Editing an antibody against a bacterial glyoxalase-family protein

The starting design is an antibody Fv that sits across loops and helices of a glyoxalase/bleomycin resistance protein/dioxygenase from Pseudomonadota. Nothing here has been assayed: all structures and effects on binding are a model's predictions.

Target: MNLSAARVFVSDIEDAKAFYENIGLALECYNPDAQVCIFNTGKTKLILESVSENEPEFEQSLLGRFTGLSFDTCDITEKYERLRSSGVEFKGLPEQQNWGGWLATFLDPSGNELQLVQYTD

Starting design: VH: QVQLVQSGAEVKKPGASVKVSCKASGYTLNFRRLNWVRQAPGQGLEWMGDIFFGYGKTQYDKKFQGRVTMTRDTSISTAYMELSRLRSDDTAVYYCARLIYDVKIRTLKYVWGQGTTVTVSS VL: DIQMTQSPSFLSASVGDRVTITCRASQGIDNDLAWYQQKPEKAPKRLIYAGSRLESGVPSRFSGSGSGTEFTLTISSLQPEDFATYYCQQKDRYRLTFGQGTKLEIK

Folding the sequences together gives this model.
Amino acid sequence: MNLSAARVFVSDIEDAKAFYENIGLALECYNPDAQVCIFNTGKTKLILESVSENEPEFEQSLLGRFTGLSFDTCDITEKYERLRSSGVEFKGLPEQQNWGGWLATFLDPSGNELQLVQYTD
Amino acid sequence: QVQLVQSGAEVKKPGASVKVSCKASGYTLNFRRLNWVRQAPGQGLEWMGDIFFGYGKTQYDKKFQGRVTMTRDTSISTAYMELSRLRSDDTAVYYCARLIYDVKIRTLKYVWGQGTTVTVSS
Amino acid sequence: DIQMTQSPSFLSASVGDRVTITCRASQGIDNDLAWYQQKPEKAPKRLIYAGSRLESGVPSRFSGSGSGTEFTLTISSLQPEDFATYYCQQKDRYRLTFGQGTKLEIK
Repeated sequence: MNLSAARVFVSDIEDAKAFYENIGLALECYNPDAQVCIFNTGKTKLILESVSENEPEFEQSLLGRFTGLSFDTCDITEKYERLRSSGVEFKGLPEQQNWGGWLATFLDPSGNELQLVQYTD
Repeated sequence: QVQLVQSGAEVKKPGASVKVSCKASGYTLNFRRLNWVRQAPGQGLEWMGDIFFGYGKTQYDKKFQGRVTMTRDTSISTAYMELSRLRSDDTAVYYCARLIYDVKIRTLKYVWGQGTTVTVSS
Repeated sequence: DIQMTQSPSFLSASVGDRVTITCRASQGIDNDLAWYQQKPEKAPKRLIYAGSRLESGVPSRFSGSGSGTEFTLTISSLQPEDFATYYCQQKDRYRLTFGQGTKLEIK
């Protein structure tokens, strides 16, 4: 069994497409009619699906979640500064964790929370 | 809190141009779409177009194609709508509006600017 | 482009009345329809989304129904603060399309 994809719900597929391209993900597929984007992140795909202001409340509540997705970097301070200067919103500075690595949490345009991670090695 | 603050009222003569600004406070507009909507006195709401702030890509309603220009300055989170060759029927209140996710009620809603009155008279 | 046509354009009614406003789309839009209220010199306020879903904080006397091409906003018992102009609105990809409006005035 392999993890095939992670799905993230977004409020505007074009806003999200531009955001995830800006953070360095490679676009694999964009279908504006289906309102879906797929990014290649290695062996796992990131799938974006839009939720509009006309969907029921329970679908809109899929927005703005802590996704649990972490994107590794070898220099979290440099990456943080570069992304912040491009307009990416961070919830705080990179912080060292009790397990020794570093995390920084950032927001996509839909309020979803994602993380940069730098492992100790 | 998220706010859109627009420039002040303007009085213009026919044939002139007007440029209305819309500045975000409490968030950046990068990677976000902004709409422009106007309303003539006693008339309905009319979508003029939008701008995707990240790339500056625009979409204009056919009625305004050729007369409207929407731009942005990402360094100050400000959008602009310029309407040229003004006529008396361009007299209206001009709004910027943007869709945001309200985390408290867990739904999307539009945040509107306060509106900018543009009067076109000889 | 999708066109939205409201009826009536103007409605005169008394406090306590039940009123119905209709919106017709030029082609099917499923339930992608919102209703807005606008008072003089104010920005519009969304009341109903997804054809029938009540926005948080909106009184239950407001209701929406319909799907496809025909939609209805109903106010079951008018209050003094309900005299305003009402718009239906749909979104085709990124284009916001408004109905021409229904002005609701006190009789």

Binder residues carry H: or L: for the heavy or light chain, and target residues have no prefix. Numbering runs sequentially along each chain.

The site is acidic, and H:Arg32, H:Arg33 and L:Lys91 form salt bridges with Glu89, Asp12 and Glu53 respectively. Heavy-chain aromatics gather around Ala18, CDR-H3 covers Leu63, and the light chain surrounds Asn54. Each mutant is made from the running best, initially this design, and compared with it.

The first mutant changes H:Tyr27 to Glu, H:Arg32 to Tyr and L:Tyr94 to Lys, and the modelled interface deteriorates sharply. Originally, H:Tyr27 grazes Glu89, H:Arg32 pairs with it, and L:Tyr94 rests on Glu14. Removing a positive charge and adding a negative one near Glu89 may be unfavorable, but the mutant has no reliable pose from which to read new contacts.

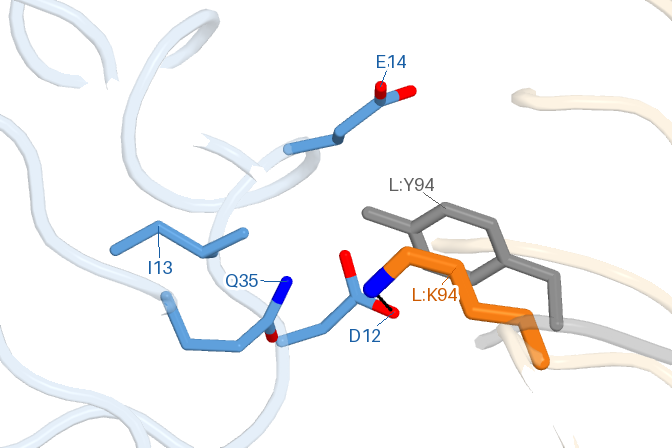
L:Tyr94 to Lys near Asp12 and Glu14, with the old side chain gray, the new one orange and target residues blue. Each close-up shows one of several predicted models, with close polar atoms joined by dashes; the text goes by what most predictions agree on, which may be fewer bonds.

With L:Asn31 to Thr, L:Ala50 to Tyr and L:Arg93 to Leu, the modelled interface deteriorates greatly. L:Asn31 has no lasting contact, L:Ala50 hydrogen-bonds to Asn54 through its backbone, and L:Arg93 brushes a patch including Glu14 and Asp33. Tyrosine might fit poorly, or the arginine's charge might be missed; the placement is too uncertain to tell.

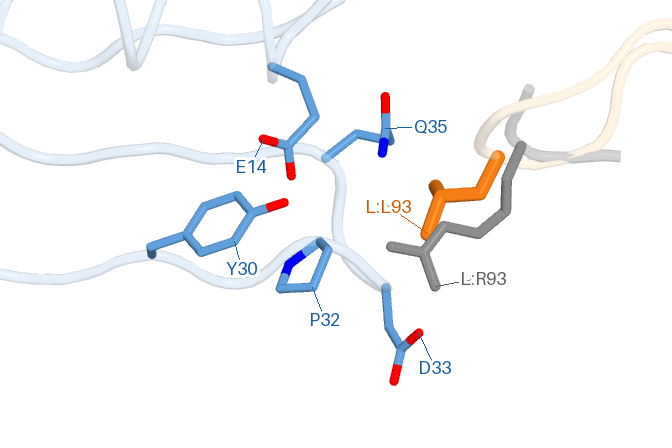
L:Arg93 to Leu near Glu14, Tyr30, Pro32 and Asp33.

Changing H:Phe31 to Leu, H:Tyr55 to Met and H:Tyr101 to Pro makes the modelled interface deteriorate severely. The original rings cover, in turn, Ala18, Phe19 and Asn22; Ala18; and Leu63 and Gly64. No dependable pose remains, perhaps because these broad surfaces vanish together and proline constrains CDR-H3.

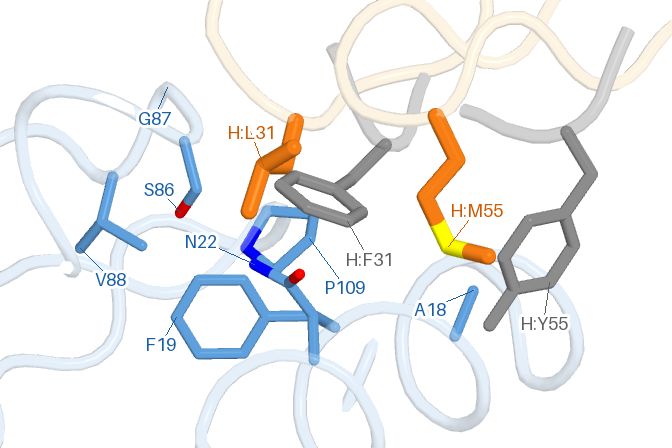
H:Phe31 to Leu and H:Tyr55 to Met near Ala18, Phe19 and Asn22.

Next come L:Tyr49 to Ala, L:Arg53 to Lys and L:Tyr94 to Ala. The modelled interface deteriorates steeply. The old side chains lie against Asn54, Pro56 and Glu14 respectively. Alanine probably cannot fill the space either tyrosine leaves, although the new contacts are unresolved.

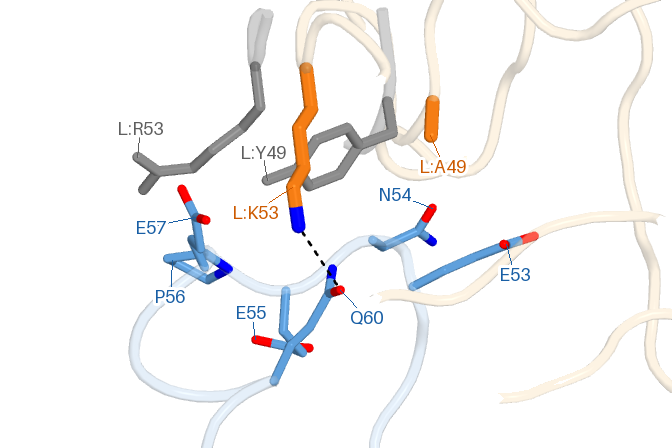
L:Tyr49 to Ala and L:Arg53 to Lys near Asn54 and Pro56.

When H:Arg32 to Lys is the only edit, the modelled interface deteriorates sharply. Arginine pairs with Glu89 and leans on Pro109, whereas the lysine mutant cannot be placed with confidence. Positive charge alone is evidently insufficient here, and the flat shape of arginine's end group may matter.

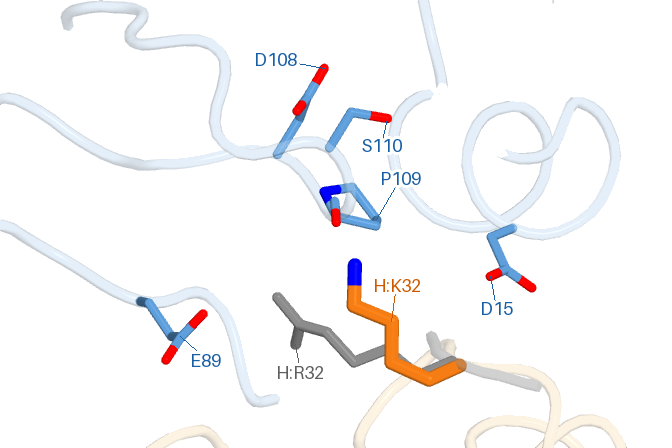
H:Arg32 to Lys, overlaid on the earlier design's pose, near Glu89 and Pro109.

A mutant combining H:Asn30 to Ser, H:Tyr101 to Leu and L:Ala34 to Val sees the modelled interface deteriorate greatly. H:Asn30 and H:Tyr101 normally hydrogen-bond to the backbones of Ser86 and Leu63, while L:Ala34 only skims Asn54. Serine's shorter reach or the missing ring could contribute, but no trustworthy pose shows which.

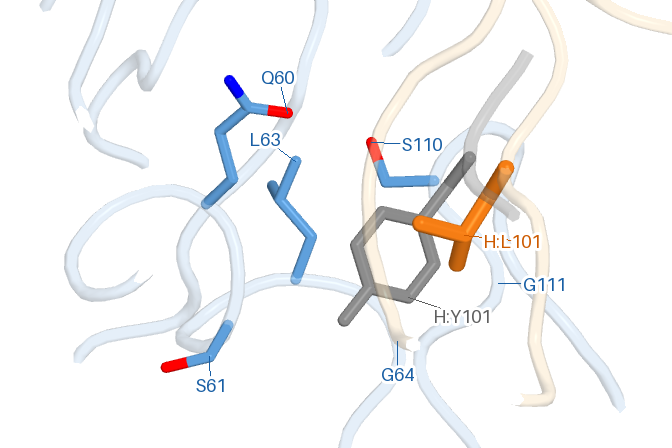
H:Tyr101 to Leu near Leu63 and Gly64.

After H:Tyr27 to Phe, H:Phe31 to His and H:Tyr101 to Leu, the modelled interface deteriorates severely, leaving the pose uncertain. H:Tyr27 hardly meets the target, so suspicion falls on the more polar ring facing Ala18 and Phe19, or on the loss of the ring over Leu63 and Gly64.

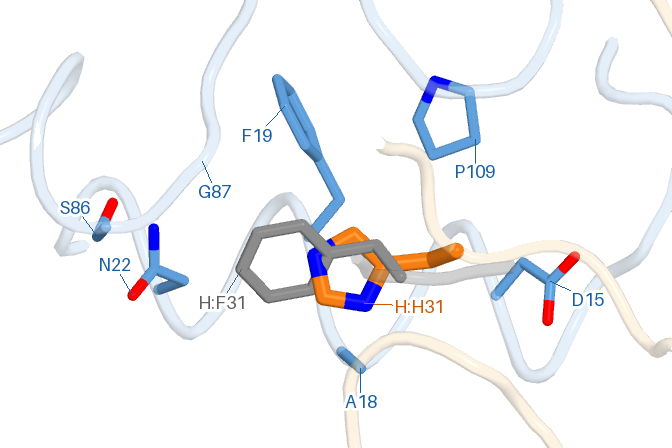
H:Phe31 to His, overlaid on the earlier design's pose, near Ala18, Phe19 and Asn22.

The edit H:Gly54 to Tyr leaves the modelled interface essentially unchanged. Glycine has no regular partner, while tyrosine reaches Ala18 and Asn22, and H:Arg33 gains a salt bridge to Glu14. Added contacts need not bring a predicted benefit, and the starting design remains the running best.

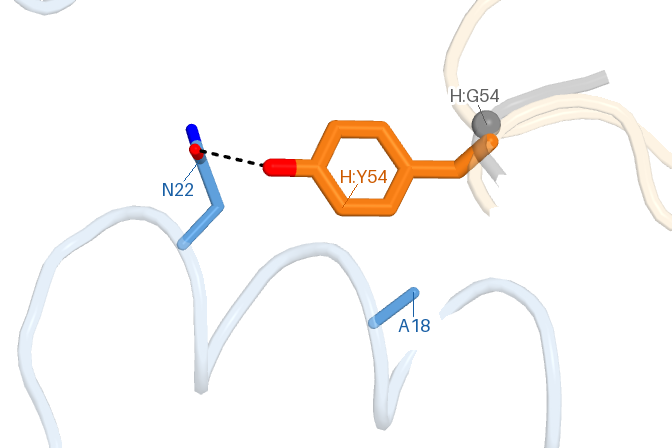
H:Gly54 to Tyr near Ala18 and Asn22.

Together, H:Arg32 to His, H:Leu99 to Arg and L:Arg53 to Asn make the modelled interface deteriorate. The replaced residues meet, in turn, Glu89 and Pro109; Glu53; and Pro56. Arginine might seem suited to Glu53, but that acid already pairs with L:Lys91, so crowding is possible. Without a settled pose, this stays conjecture.

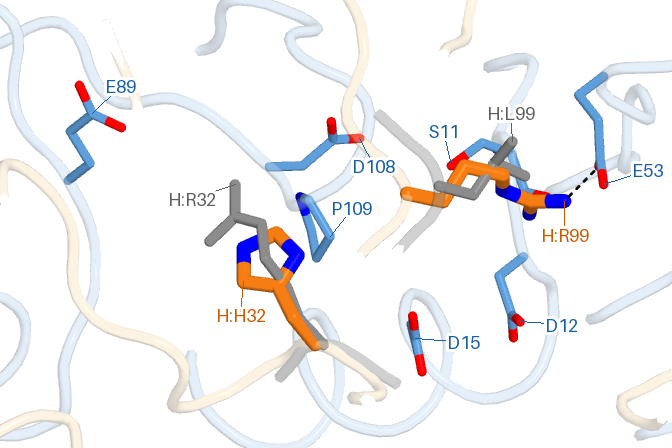
H:Leu99 to Arg and H:Arg32 to His near Glu53, Glu89 and Pro109.

With H:Val103 to Thr alone, the modelled interface deteriorates. Valine has no persistent target contact and the mutant's placement is unclear, so contacts do not explain this result.

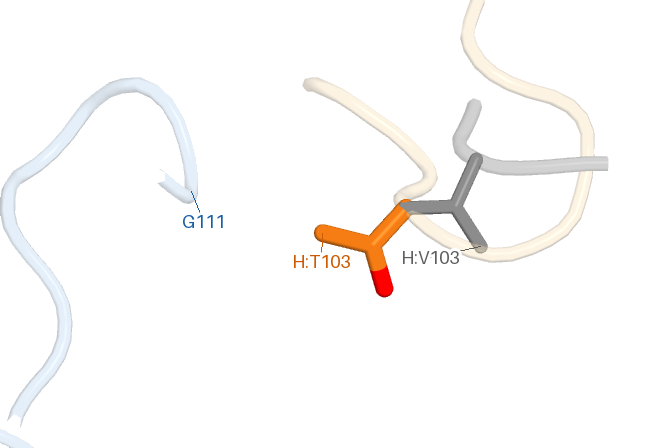
H:Val103 to Thr near Gly111.

The next mutant carries H:Tyr101 to Phe, L:Asp32 to Asn and L:Tyr94 to His, and the modelled interface improves. H:Phe101 gives up the hydrogen bond to Leu63 but still covers Leu63 and Gly64. L:Asn32 touches Asn54 more lightly and removes a negative charge beside an acidic loop. L:His94 stays against Glu14 and adds a hydrogen bond to Asp12, while H:Arg33 switches its salt bridging from Asp12 to Glu14 and Asp15. Any of these changes may help, and all three edits enter the running best.

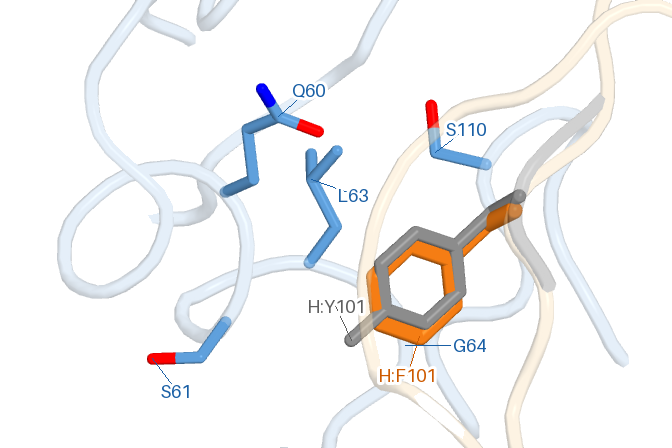
H:Tyr101 to Phe near Leu63 and Gly64.

On that background, H:Phe52 to Ser, H:Leu108 to Gly and L:Leu33 to Gln cause the modelled interface to deteriorate sharply. H:Phe52 lies on Asp15 and Ala18, H:Leu108 nestles among Ser11, Ser52, Glu53 and Leu63, and L:Leu33 scarcely reaches Asn54. Stripping away so much nonpolar surface plausibly explains why no convincing pose emerges. The edits are dropped.

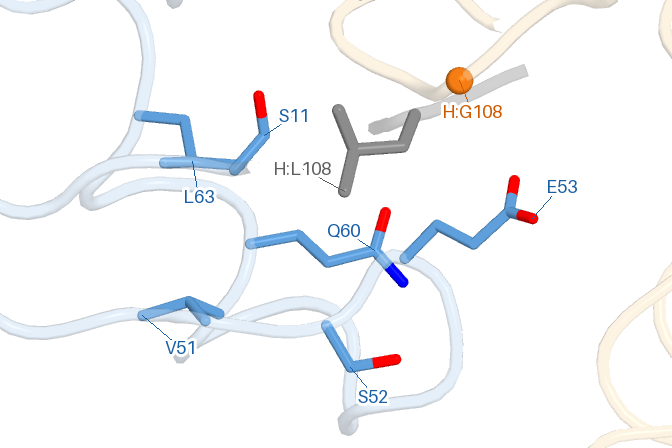
H:Leu108 to Gly near Ser11, Ser52, Glu53 and Leu63.

Changing just H:Thr107 to Arg improves the modelled interface. Threonine rests against Glu57 and Gln60; arginine keeps the Gln60 contact and forms a salt bridge with Glu57. That charge pairing is the likely benefit, even though neighboring H:Arg106 no longer lies against Ser61. The edit is carried forward.

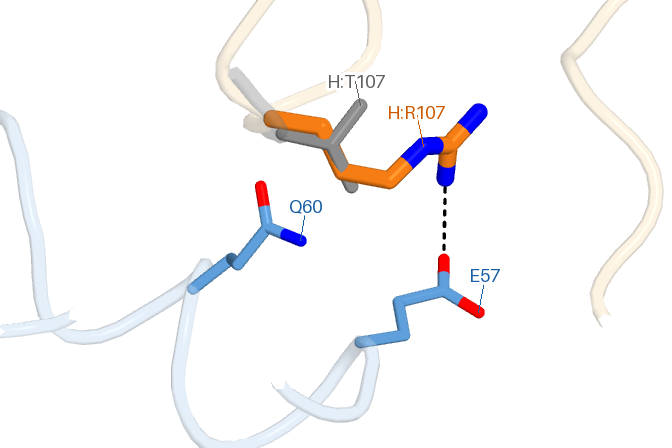
H:Thr107 to Arg near Glu57 and Gln60.

With H:Arg32 to His, L:Asn32 to Gln and L:Ala50 to His, the modelled interface improves. H:His32 stays on Pro109 without the Glu89 salt bridge, so that bridge appears dispensable here. The longer L:Gln32 hydrogen-bonds to Ser52 and Glu55. L:His50 keeps its backbone hydrogen bond to Asn54, adds a bond to that residue's backbone, and spreads over Glu55 and Pro56. Fuller engagement of this loop may explain the gain, although no edit is tested alone. All three are kept.

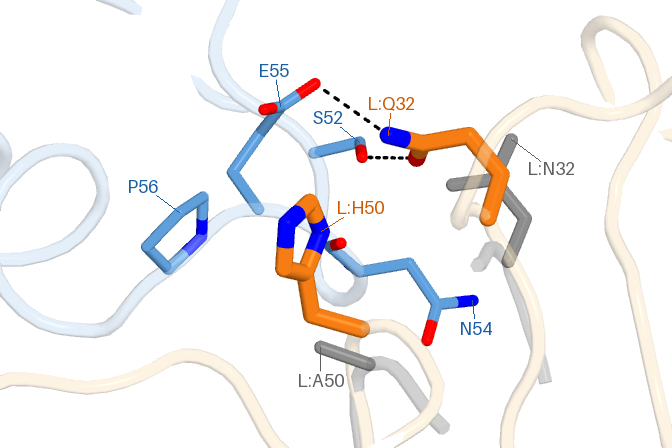
L:Ala50 to His and L:Asn32 to Gln near Ser52, Asn54, Glu55 and Pro56.

This mutant is the best overall, with a confidently modelled interface that improves greatly on the start. It carries H:His32, H:Phe101, H:Arg107, L:Gln32, L:His50 and L:His94.

Final design: VH: QVQLVQSGAEVKKPGASVKVSCKASGYTLNFHRLNWVRQAPGQGLEWMGDIFFGYGKTQYDKKFQGRVTMTRDTSISTAYMELSRLRSDDTAVYYCARLIFDVKIRRLKYVWGQGTTVTVSS VL: DIQMTQSPSFLSASVGDRVTITCRASQGIDNQLAWYQQKPEKAPKRLIYHGSRLESGVPSRFSGSGSGTEFTLTISSLQPEDFATYYCQQKDRHRLTFGQGTKLEIK

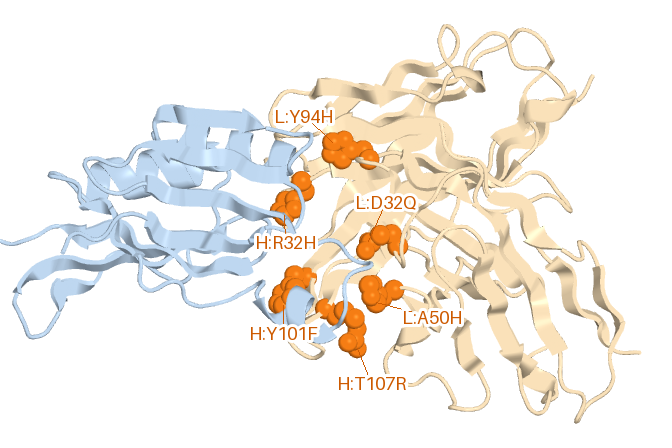
The whole final complex, with the target pale blue, the binder pale orange and side chains that differ from the start as orange spheres.

For this target, the predictions favor well-placed positive side chains facing its acids. H:Arg107 at Glu57 has the clearest support, while H:Arg33 and L:Lys91 also form salt bridges. They favor hydrogen-bonding side chains at L:32 and L:50 along the loop from Ser52 to Pro56, and at L:94 beside Asp12. Packing comes from aromatics at H:31, H:52, H:55, H:101 and L:49, and from leucine at H:108, although this evidence rests on combined edits. H:32 accommodates arginine or, in the final setting, histidine. The predictions argue against lysine there, threonine at H:103, and combinations that strip away the interface's rings or H:Leu108.